# Fitting an antibody to a Xanthomonas XRE family regulator

How can a binder cover exposed hydrocarbon without stranding the charges around it? The site considered here, on an XRE family transcriptional regulator from Xanthomonas, posed this problem: its helices and loops mixed leucine, valine and alanine with basic and acidic side chains.

Target sequence, possibly one domain of the protein: MKKRRKTLRLSQKALGVLMGLPEDVAGVRINRYERAVHECDSETAQKMADALGVSLAYLYAETDELAEMIQEFSKLTHSEQQELLLSLKGKRHISSK

Starting antibody Fv: VH: EVKLLESGPGLVQPSQTLSLTCTVSGFSLTNYGVSWVRQPPGKGLEWIAAIYASGYTRYNSALKSRLSINRDTSKSQVFLKMNSLQTEDTAIYFCTRVEGFINFDYWGPGTMVTVSS VL: DIQMTQSPPSLSASLGDKVTITCQASQDVYGLVAWYQQKPGKAPRQLIRYASQLDLGTPSRFSGSGSGRDFSFSISNVASEDIASYYCLQLLPPKTFGAGTKLEIK

This is the structural model for those sequences.
């Protein structure tokens, strides 16, 4: 979530205020969630995902690369998703040779 | 291709309820929010309401008591209702796609609503 | 609610001029300002996000700047296709537009 927030050029305080957190605690609360997103309640996590324009899966992704893949994959049509999945599976078969 | 299209009654009488539909294509309502913005003839833009990807809603403070925004994600439709219409509610009503809480990146052409006795 | 005071309400410019439009927020908006162009009879189009970042497809002659409460938008080398109304938008809830600036070419 930190990388996505910085891509949108949002301070921790700005994201918190955008989500409706009180100004005086917004930065502290967002900083806490960036360090331990799984400690957010589900309503707060969903609101952060909405505010950042990402899915909950994006927020919980363990690596930045996985998060970016989730974000870009969600923008594809179903048929494009199927084609990409087949391509990725084929890449693994090639590299095992 | 992303598209949004507003539809509504055109002419309504004061005190009636306005019902507008935004029909979208090229994206899923579970991935992007939709917002309504209106513009009275010859005047500026006014943000009205939004429904976000999770179904979370926000409203213009001055209009909130008269507004309801809902959606049917399976039909790709967003609905705006405004009760107790007055002549000052006469405007072009736009729906627009929202990325996060921030960017209005695609707009419909707008639909004119005239409130006249 | 946060008010956006946009000025001037109208501008008249010659081709090739530089013009500047300003918006002042009633409180700090943390750089959460966008600029919209609306050509006559058309829906608005976002040109600038986050006070200064050009959207994809926005010509480089458009620029934005500002922080805190004070924001400006400039068009260098004004062209005939720039005839439009321009609006600032602050993004904190509830979102509010400036009153708009109508640009005309002399």
């Amino acid at each position: 979530m930190k990388k996505r927030r910085k891509t949108l050029r949002l301070s921790q305080k700005a994201l918190g205020v955008l989500m409706g957190l009180p100004e005086d605690v917004a930065g502290v609360r967002i900083n806490r969630y960036e360090r331990a997103v799984h400690e957010c309640d589900s309503e707060t996590a969903q609101k952060m995902a909405d505010a950042l324009g990402v899915s909950l899966a994006y927020l919980y992704a363990e690596t930045d690369e996985l998060a970016e893949m989730i974000q870009e994959f969600s923008k594809l049509t179903h048929s494009e998703q199927q084609e990409l999945l087949l391509s990725l599976k084929g890449k693994r078969h090639i590299s095992s040779k | 291709e992303v598209k949004l299209l507003e539809s509504g009654p055109g002419l309504v009488q004061p005190s009636q309820t306005l019902s507008l539909t935004c029909t979208v294509s090229g994206f899923s309502l579970t991935n992007y929010g939709v917002s309504w913005v209106r513009q009275p003839p010859g005047k500026g833009l006014e943000w009205i309401a939004a429904i976000y990807a999770s179904g979370y809603t926000r409203y213009n403070s001055a209009l909130k008591s008269r507004l309801s925004i809902n959606r049917d994600t399976s039909k790709s439709q967003v609905f705006l209702k405004m009760n107790s219409l007055q002549t000052e509610d006469t405007a072009i009503y736009f729906c627009t796609r929202v990325e996060g809480f921030i960017n209005f990146d695609y707009w419909g052409p707008g639909t004119m609503v005239t409130v006249s006795s | 609610d946060i008010q956006m005071t946009q000025s001037p309400p109208s501008l008249s410019a010659s081709l090739g001029d530089k013009v500047t439009i300003t918006c002042q927020a009633s409180q700090d908006v943390y750089g959460l300002v966008a600029w919209y162009q609306q050509k006559p009879g058309k829906a608005p189009r976002q040109l600038i996000r986050y006070a200064s970042q050009l959207d994809l497809g926005t010509p480089s002659r458009f620029s934005g700047s500002g922080s805190g409460r004070d924001f400006s938008f400039s068009i260098s080398n004004v062209a005939s296709e720039d005839i439009a109304s321009y609006y600032c938008l602050q993004l904190l809830p509830p979102k509010t537009f400036g009153a708009g600036t109508k640009l005309e070419i002399k």

Binder residues are marked HC (heavy chain) or LC (light chain), and unmarked residues belong to the target. Numbering runs sequentially along each chain and follows no antibody scheme. All structures and effects on binding were computed from a model's assessment of the interface, and none was measured. Each mutant was built from the best design so far, the template, and compared with it.

## HC Y56->W and HC F101->Y

HC Y56 lay against K47, while HC F101 in CDR-H3 contacted L18, D50 and A51 and shared a backbone hydrogen bond with A51. With both rings enlarged, predicted binding was reduced.

The tryptophan only grazed L18 and M19, and HC R58 lost its hydrogen bond to the L18 backbone. The new tyrosine kept the packing but bonded to the K47 backbone instead. The lost CDR-H2 contacts may explain the decline.

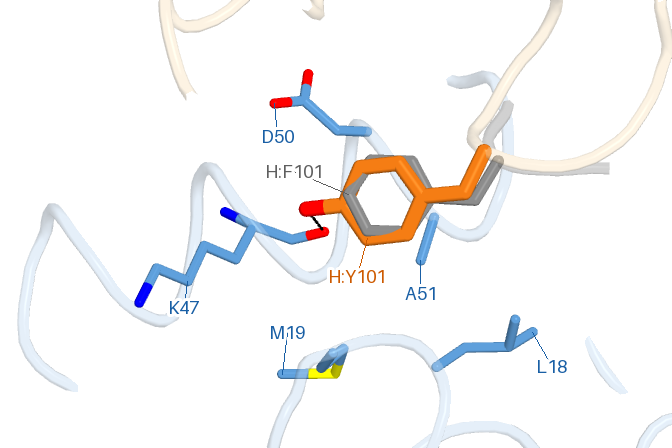
HC F101->Y near L18, K47, D50 and A51, with the old side chain gray, the new one orange and target residues blue. The close-ups each come from a single predicted structure, whose polar contacts are dashed; the text goes by what most predictions agree on, which may be fewer bonds.

## HC F101->L and LC P93->V

Leucine replaced the ring lying on L18, D50 and A51, and valine replaced a CDR-L3 proline that skimmed V17 and L18. Predicted affinity fell sharply.

No reliable complex emerged. Leucine's branched shape may have fitted poorly, or the light-chain loop may have needed proline's rigidity.

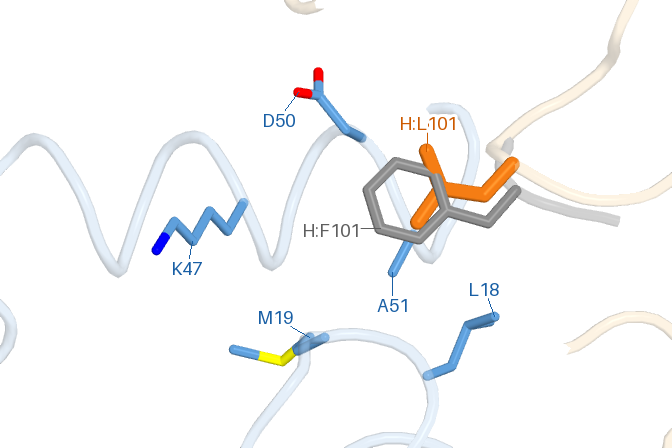
HC F101->L beside L18, D50 and A51.

## HC S54->T and LC Y50->S

HC S54 touched Q46 and hydrogen-bonded to D50 through both backbone and side chain. LC Y50 covered L8 and R9. The modelled interaction got weaker in this mutant.

Its placement was uncertain. Threonine's extra methyl group could have crowded the bonds to D50, while serine would offer much less surface than tyrosine.

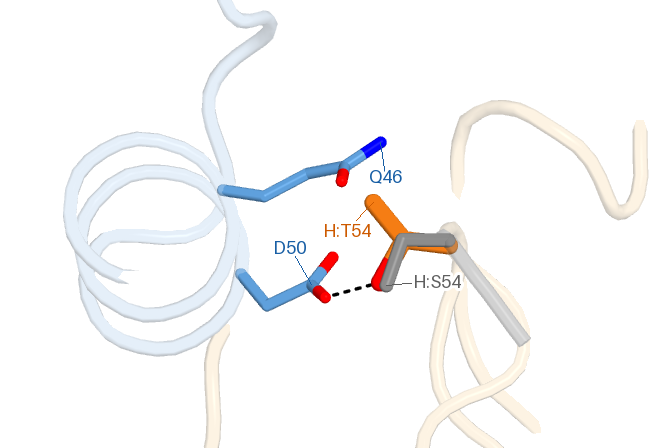
HC S54->T with Q46 and D50.

## HC Y52->L and LC L92->Y

HC Y52 brushed D50, and LC L92 rested on V17. Exchanging their residue types brought a large predicted loss.

The model could not settle on a binding mode. Tyrosine may have been too bulky beside V17, or the heavy-chain ring may have supported CDR-H2.

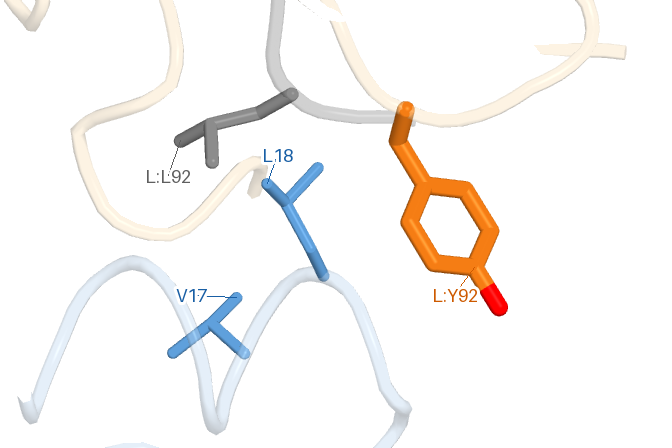
LC L92->Y next to V17 and L18.

## HC Y52->V and LC L91->T

Both original residues made only glancing contact, HC Y52 with D50 and LC L91 with L18. The smaller, beta-branched pair underperformed badly in silico.

There was no dependable structure to inspect. One possibility is that residues with little target contact still held the loops in shape.

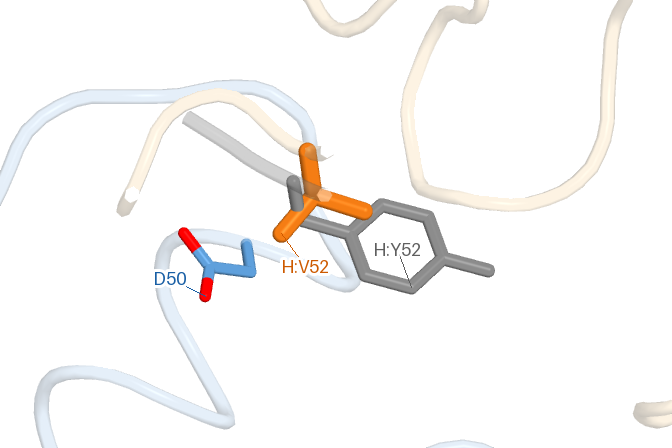
HC Y52->V near D50.

## HC E99->Y and HC F101->I

In CDR-H3, HC E99 formed a salt bridge with R4, and HC F101 sat against L18, D50 and A51. Predicted binding was greatly reduced by the two mutations.

The new contacts were unresolved. Tyrosine lacks the charge for a salt bridge, a plausible cost, although isoleucine's branching near the backbone may also have mattered.

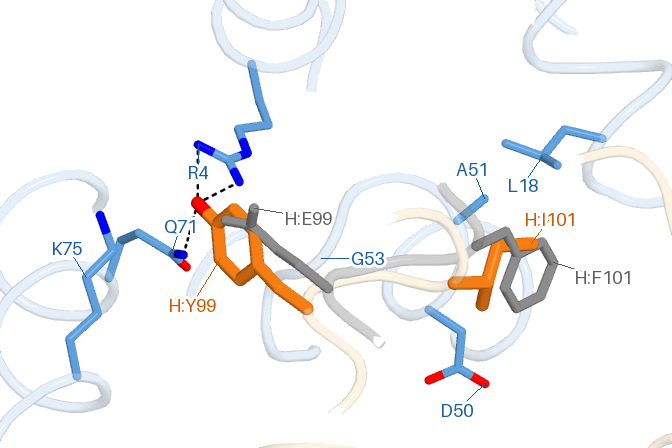
HC E99->Y and HC F101->I with R4, L18, D50 and A51.

## HC R58->K and HC F101->Y

Lysine replaced the arginine bonded to the L18 backbone, and the ring on L18, D50 and A51 again received a hydroxyl. Predicted binding was essentially unchanged, so the starting design remained the template.

The lysine found no lasting partner, while the tyrosine preserved both the packing and the A51 backbone bond. The arginine's bond therefore looked dispensable, and HC Y56->W became the likelier cause of the first mutant's loss.

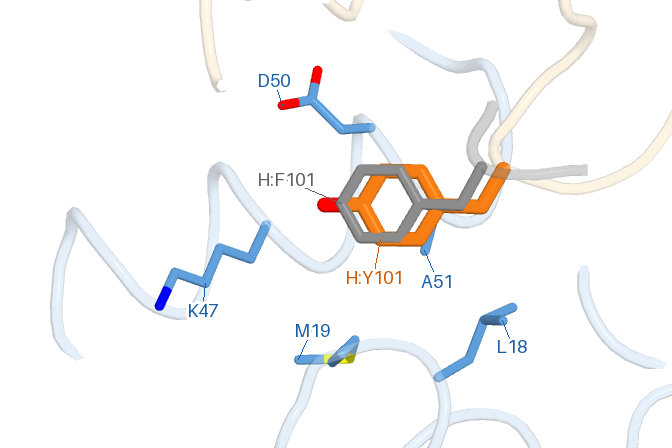
HC F101->Y among L18, M19, K47, D50 and A51.

## HC A53->I and LC Q53->V

HC A53 scarcely reached D50, and LC Q53 hydrogen-bonded to R9. Predicted affinity rose, and this mutant became the template.

Isoleucine spread across D50, G53 and V54, while valine exchanged the R9 bond for packing on the same residue. Added nonpolar contact probably helped, but the two contributions could not be separated.

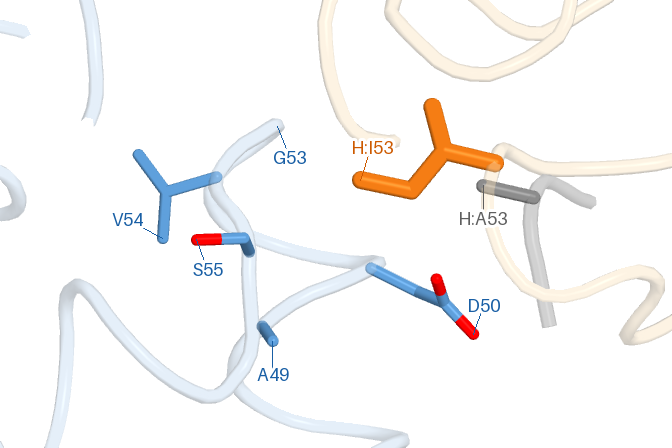
HC A53->I beside D50, G53 and V54.

## HC S54->K and HC R58->W

Both CDR-H2 residues supplied hydrogen bonds, HC S54 to D50 and HC R58 to the L18 backbone. With lysine and tryptophan in their places, the modelled interaction got much weaker.

No trustworthy arrangement was found. Although lysine complements the charge of D50, it was perhaps too long to replace serine's close bond, and tryptophan added further bulk.

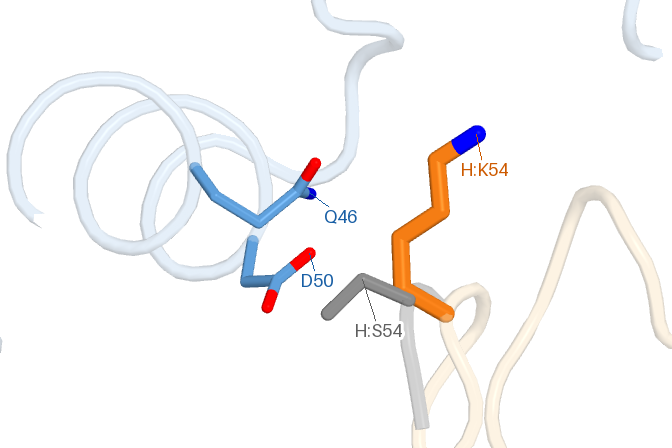
HC S54->K near Q46 and D50.

## HC S54->T and HC E99->K

These mutations altered the serine bonded to D50 and the glutamate paired with R4. A steep predicted loss followed.

The geometry remained doubtful, but lysine would be expected to repel R4. Threonine had now appeared at HC position 54 in two unfavorable mutants, though never alone.

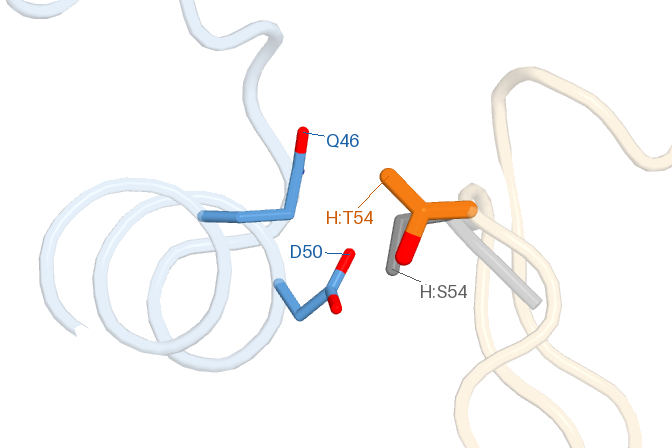
HC S54->T with Q46 and D50, the mutant laid onto the earlier design's pose.

## HC F101->M and LC L32->V

In the template, HC F101 contacted L18, D50 and A51, and LC L32 also touched L18. Predicted binding was improved, and both mutations were carried forward.

Methionine kept the ring's packing partners without the A51 backbone bond, and valine met L10. LC P93 gained contact with V17, while LC Y50 lost a bond to the L8 backbone. Flexible, unbranched methionine may have fitted where leucine and isoleucine did not, or the smaller valine may have let the light chain settle.

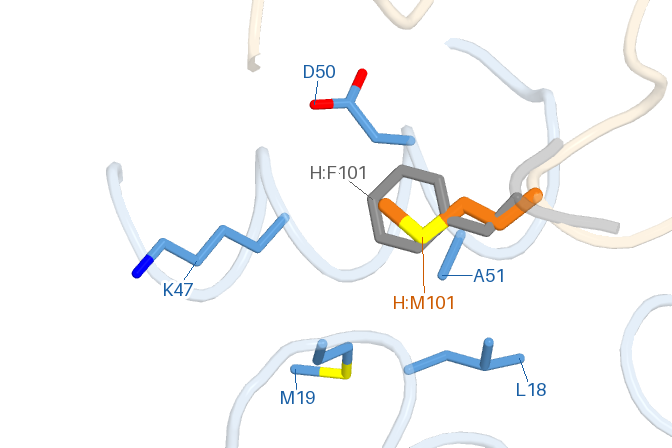
HC F101->M with L18, D50 and A51.

## HC I53->L and LC L91->I

HC I53 now lay against G53, and LC L91 just reached L18. Swapping each for its isomer left predicted affinity about level, and the template was kept.

The leucine contacted D50 and G53, and the isoleucine engaged L18. HC Y56 regained K47, and HC M101 formed the A51 backbone bond. These added contacts did not explain the flat result.

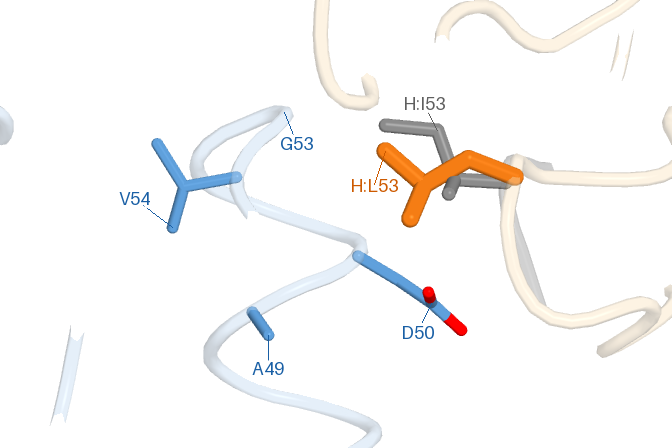
HC I53->L near D50, G53 and V54.

## HC G100->L and LC L92->Y

HC G100 passed lightly over D50, A51, L52 and G53, while LC L92 covered V17 and L18. The bulkier mutant underperformed severely in silico.

It could not be placed with confidence. The glycine position may have had no room for a side chain, and LC L92->Y had accompanied a large loss before.

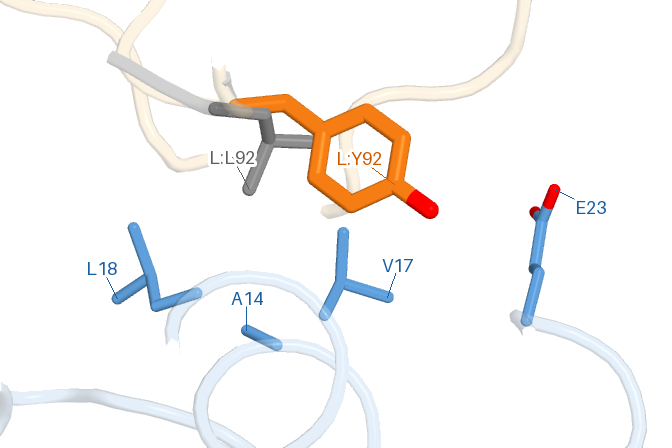
LC L92->Y near V17 and L18, with the mutant superimposed on the earlier design's pose.

## HC Y52->L and LC Y30->K

HC Y52 leaned on D50, and LC Y30 lay against K13 and E23, hydrogen-bonding to the latter. Without these rings, predicted affinity dropped steeply.

The complex was poorly defined. Lysine might attract E23 but would also face K13, and every replacement of HC Y52 had coincided with a large loss, suggesting that its ring mattered.

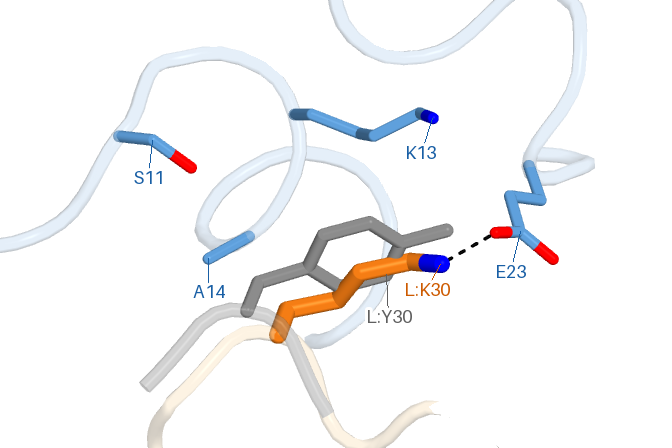
LC Y30->K beside K13, A14 and E23.

## HC I53->S and HC M101->Y

HC I53 touched G53, and HC M101 spanned L18, D50 and A51. The more polar pair made the modelled interaction far weaker.

Serine merely brushed D50, whereas tyrosine retained the packing and made the A51 backbone bond. LC Y30 gained A14, but HC I102 lost L8 and LC P93 lost V17. Since tyrosine had once been tolerated, losing the isoleucine seemed an important cost, though giving up methionine may have added to it.

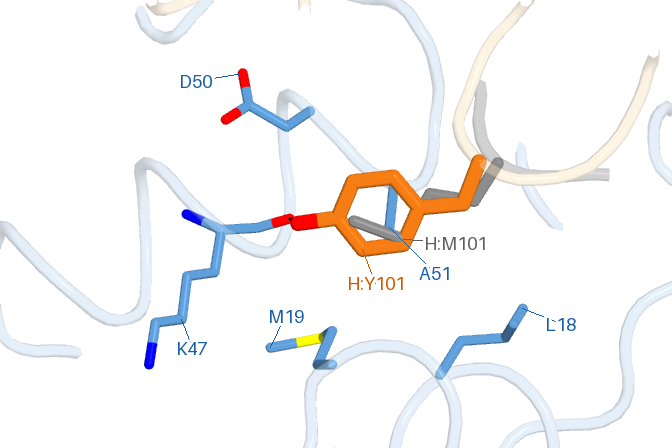
HC M101->Y next to L18, D50 and A51.

## HC I53->H and LC L91->W

Aromatic rings replaced the isoleucine on G53 and the leucine at the edge of L18. The predicted loss was large.

No credible pose was available to show why, but rigid rings may have fitted poorly where aliphatic isomers had been interchangeable.

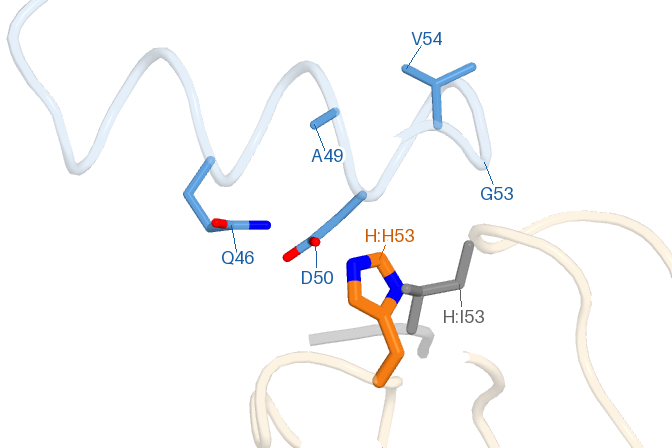
HC I53->H with D50, G53 and V54.

## HC N103->S and LC V33->L

Neither HC N103 in CDR-H3 nor LC V33 in CDR-L1 touched the target consistently. The mutant outperformed the template in silico and replaced it.

The new residues also lacked steady contacts. However, HC M101 gained the A51 backbone bond and LC Y30 reached A14, while LC V32 left L10. An indirect adjustment of the loops was the likely explanation.

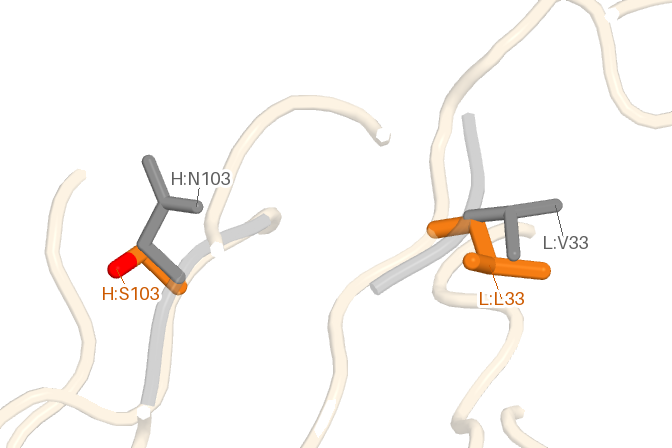
HC N103->S and LC V33->L, with no target residue close enough to draw.

## The final design

The best design combined HC A53->I, HC F101->M and HC N103->S with LC L32->V, LC V33->L and LC Q53->V. Its interface was confidently modelled, and predicted binding was greatly improved over the start.

Final sequence: VH: EVKLLESGPGLVQPSQTLSLTCTVSGFSLTNYGVSWVRQPPGKGLEWIAAIYISGYTRYNSALKSRLSINRDTSKSQVFLKMNSLQTEDTAIYFCTRVEGMISFDYWGPGTMVTVSS VL: DIQMTQSPPSLSASLGDKVTITCQASQDVYGVLAWYQQKPGKAPRQLIRYASVLDLGTPSRFSGSGSGRDFSFSISNVASEDIASYYCLQLLPPKTFGAGTKLEIK

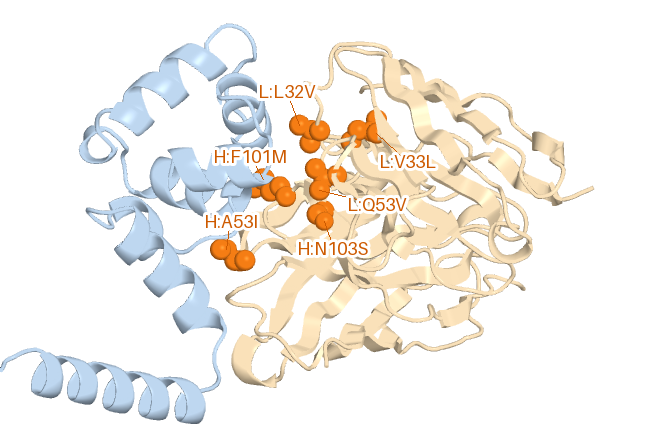
The final complex, with the target pale blue, the binder pale orange and side chains that differ from the start as orange spheres.

## What this target wants from a binder

The predictions favored nonpolar packing by methionine at HC 101 on L18, D50 and A51, and by isoleucine or leucine at HC 53 near D50 and G53. HC I102 covered L8, L10 and L18, while LC L92 and LC P93 covered V17 and L18.

Around these, the favored design kept a small hydrogen-bonding residue, HC S54, for D50 and an acid, HC E99, for R4. Tyrosines lay along charged side chains: HC Y52 on D50, HC Y56 on K47, LC Y30 on K13 and E23, and LC Y50 on R9.

The predictions disfavored replacing those polar anchors or tyrosines, adding bulk at HC 100, and placing rings at LC 91 or LC 92. They also went against polar residues at HC 53 and branched aliphatic ones at HC 101. Because mutations always came in pairs, each single-position preference remains an inference.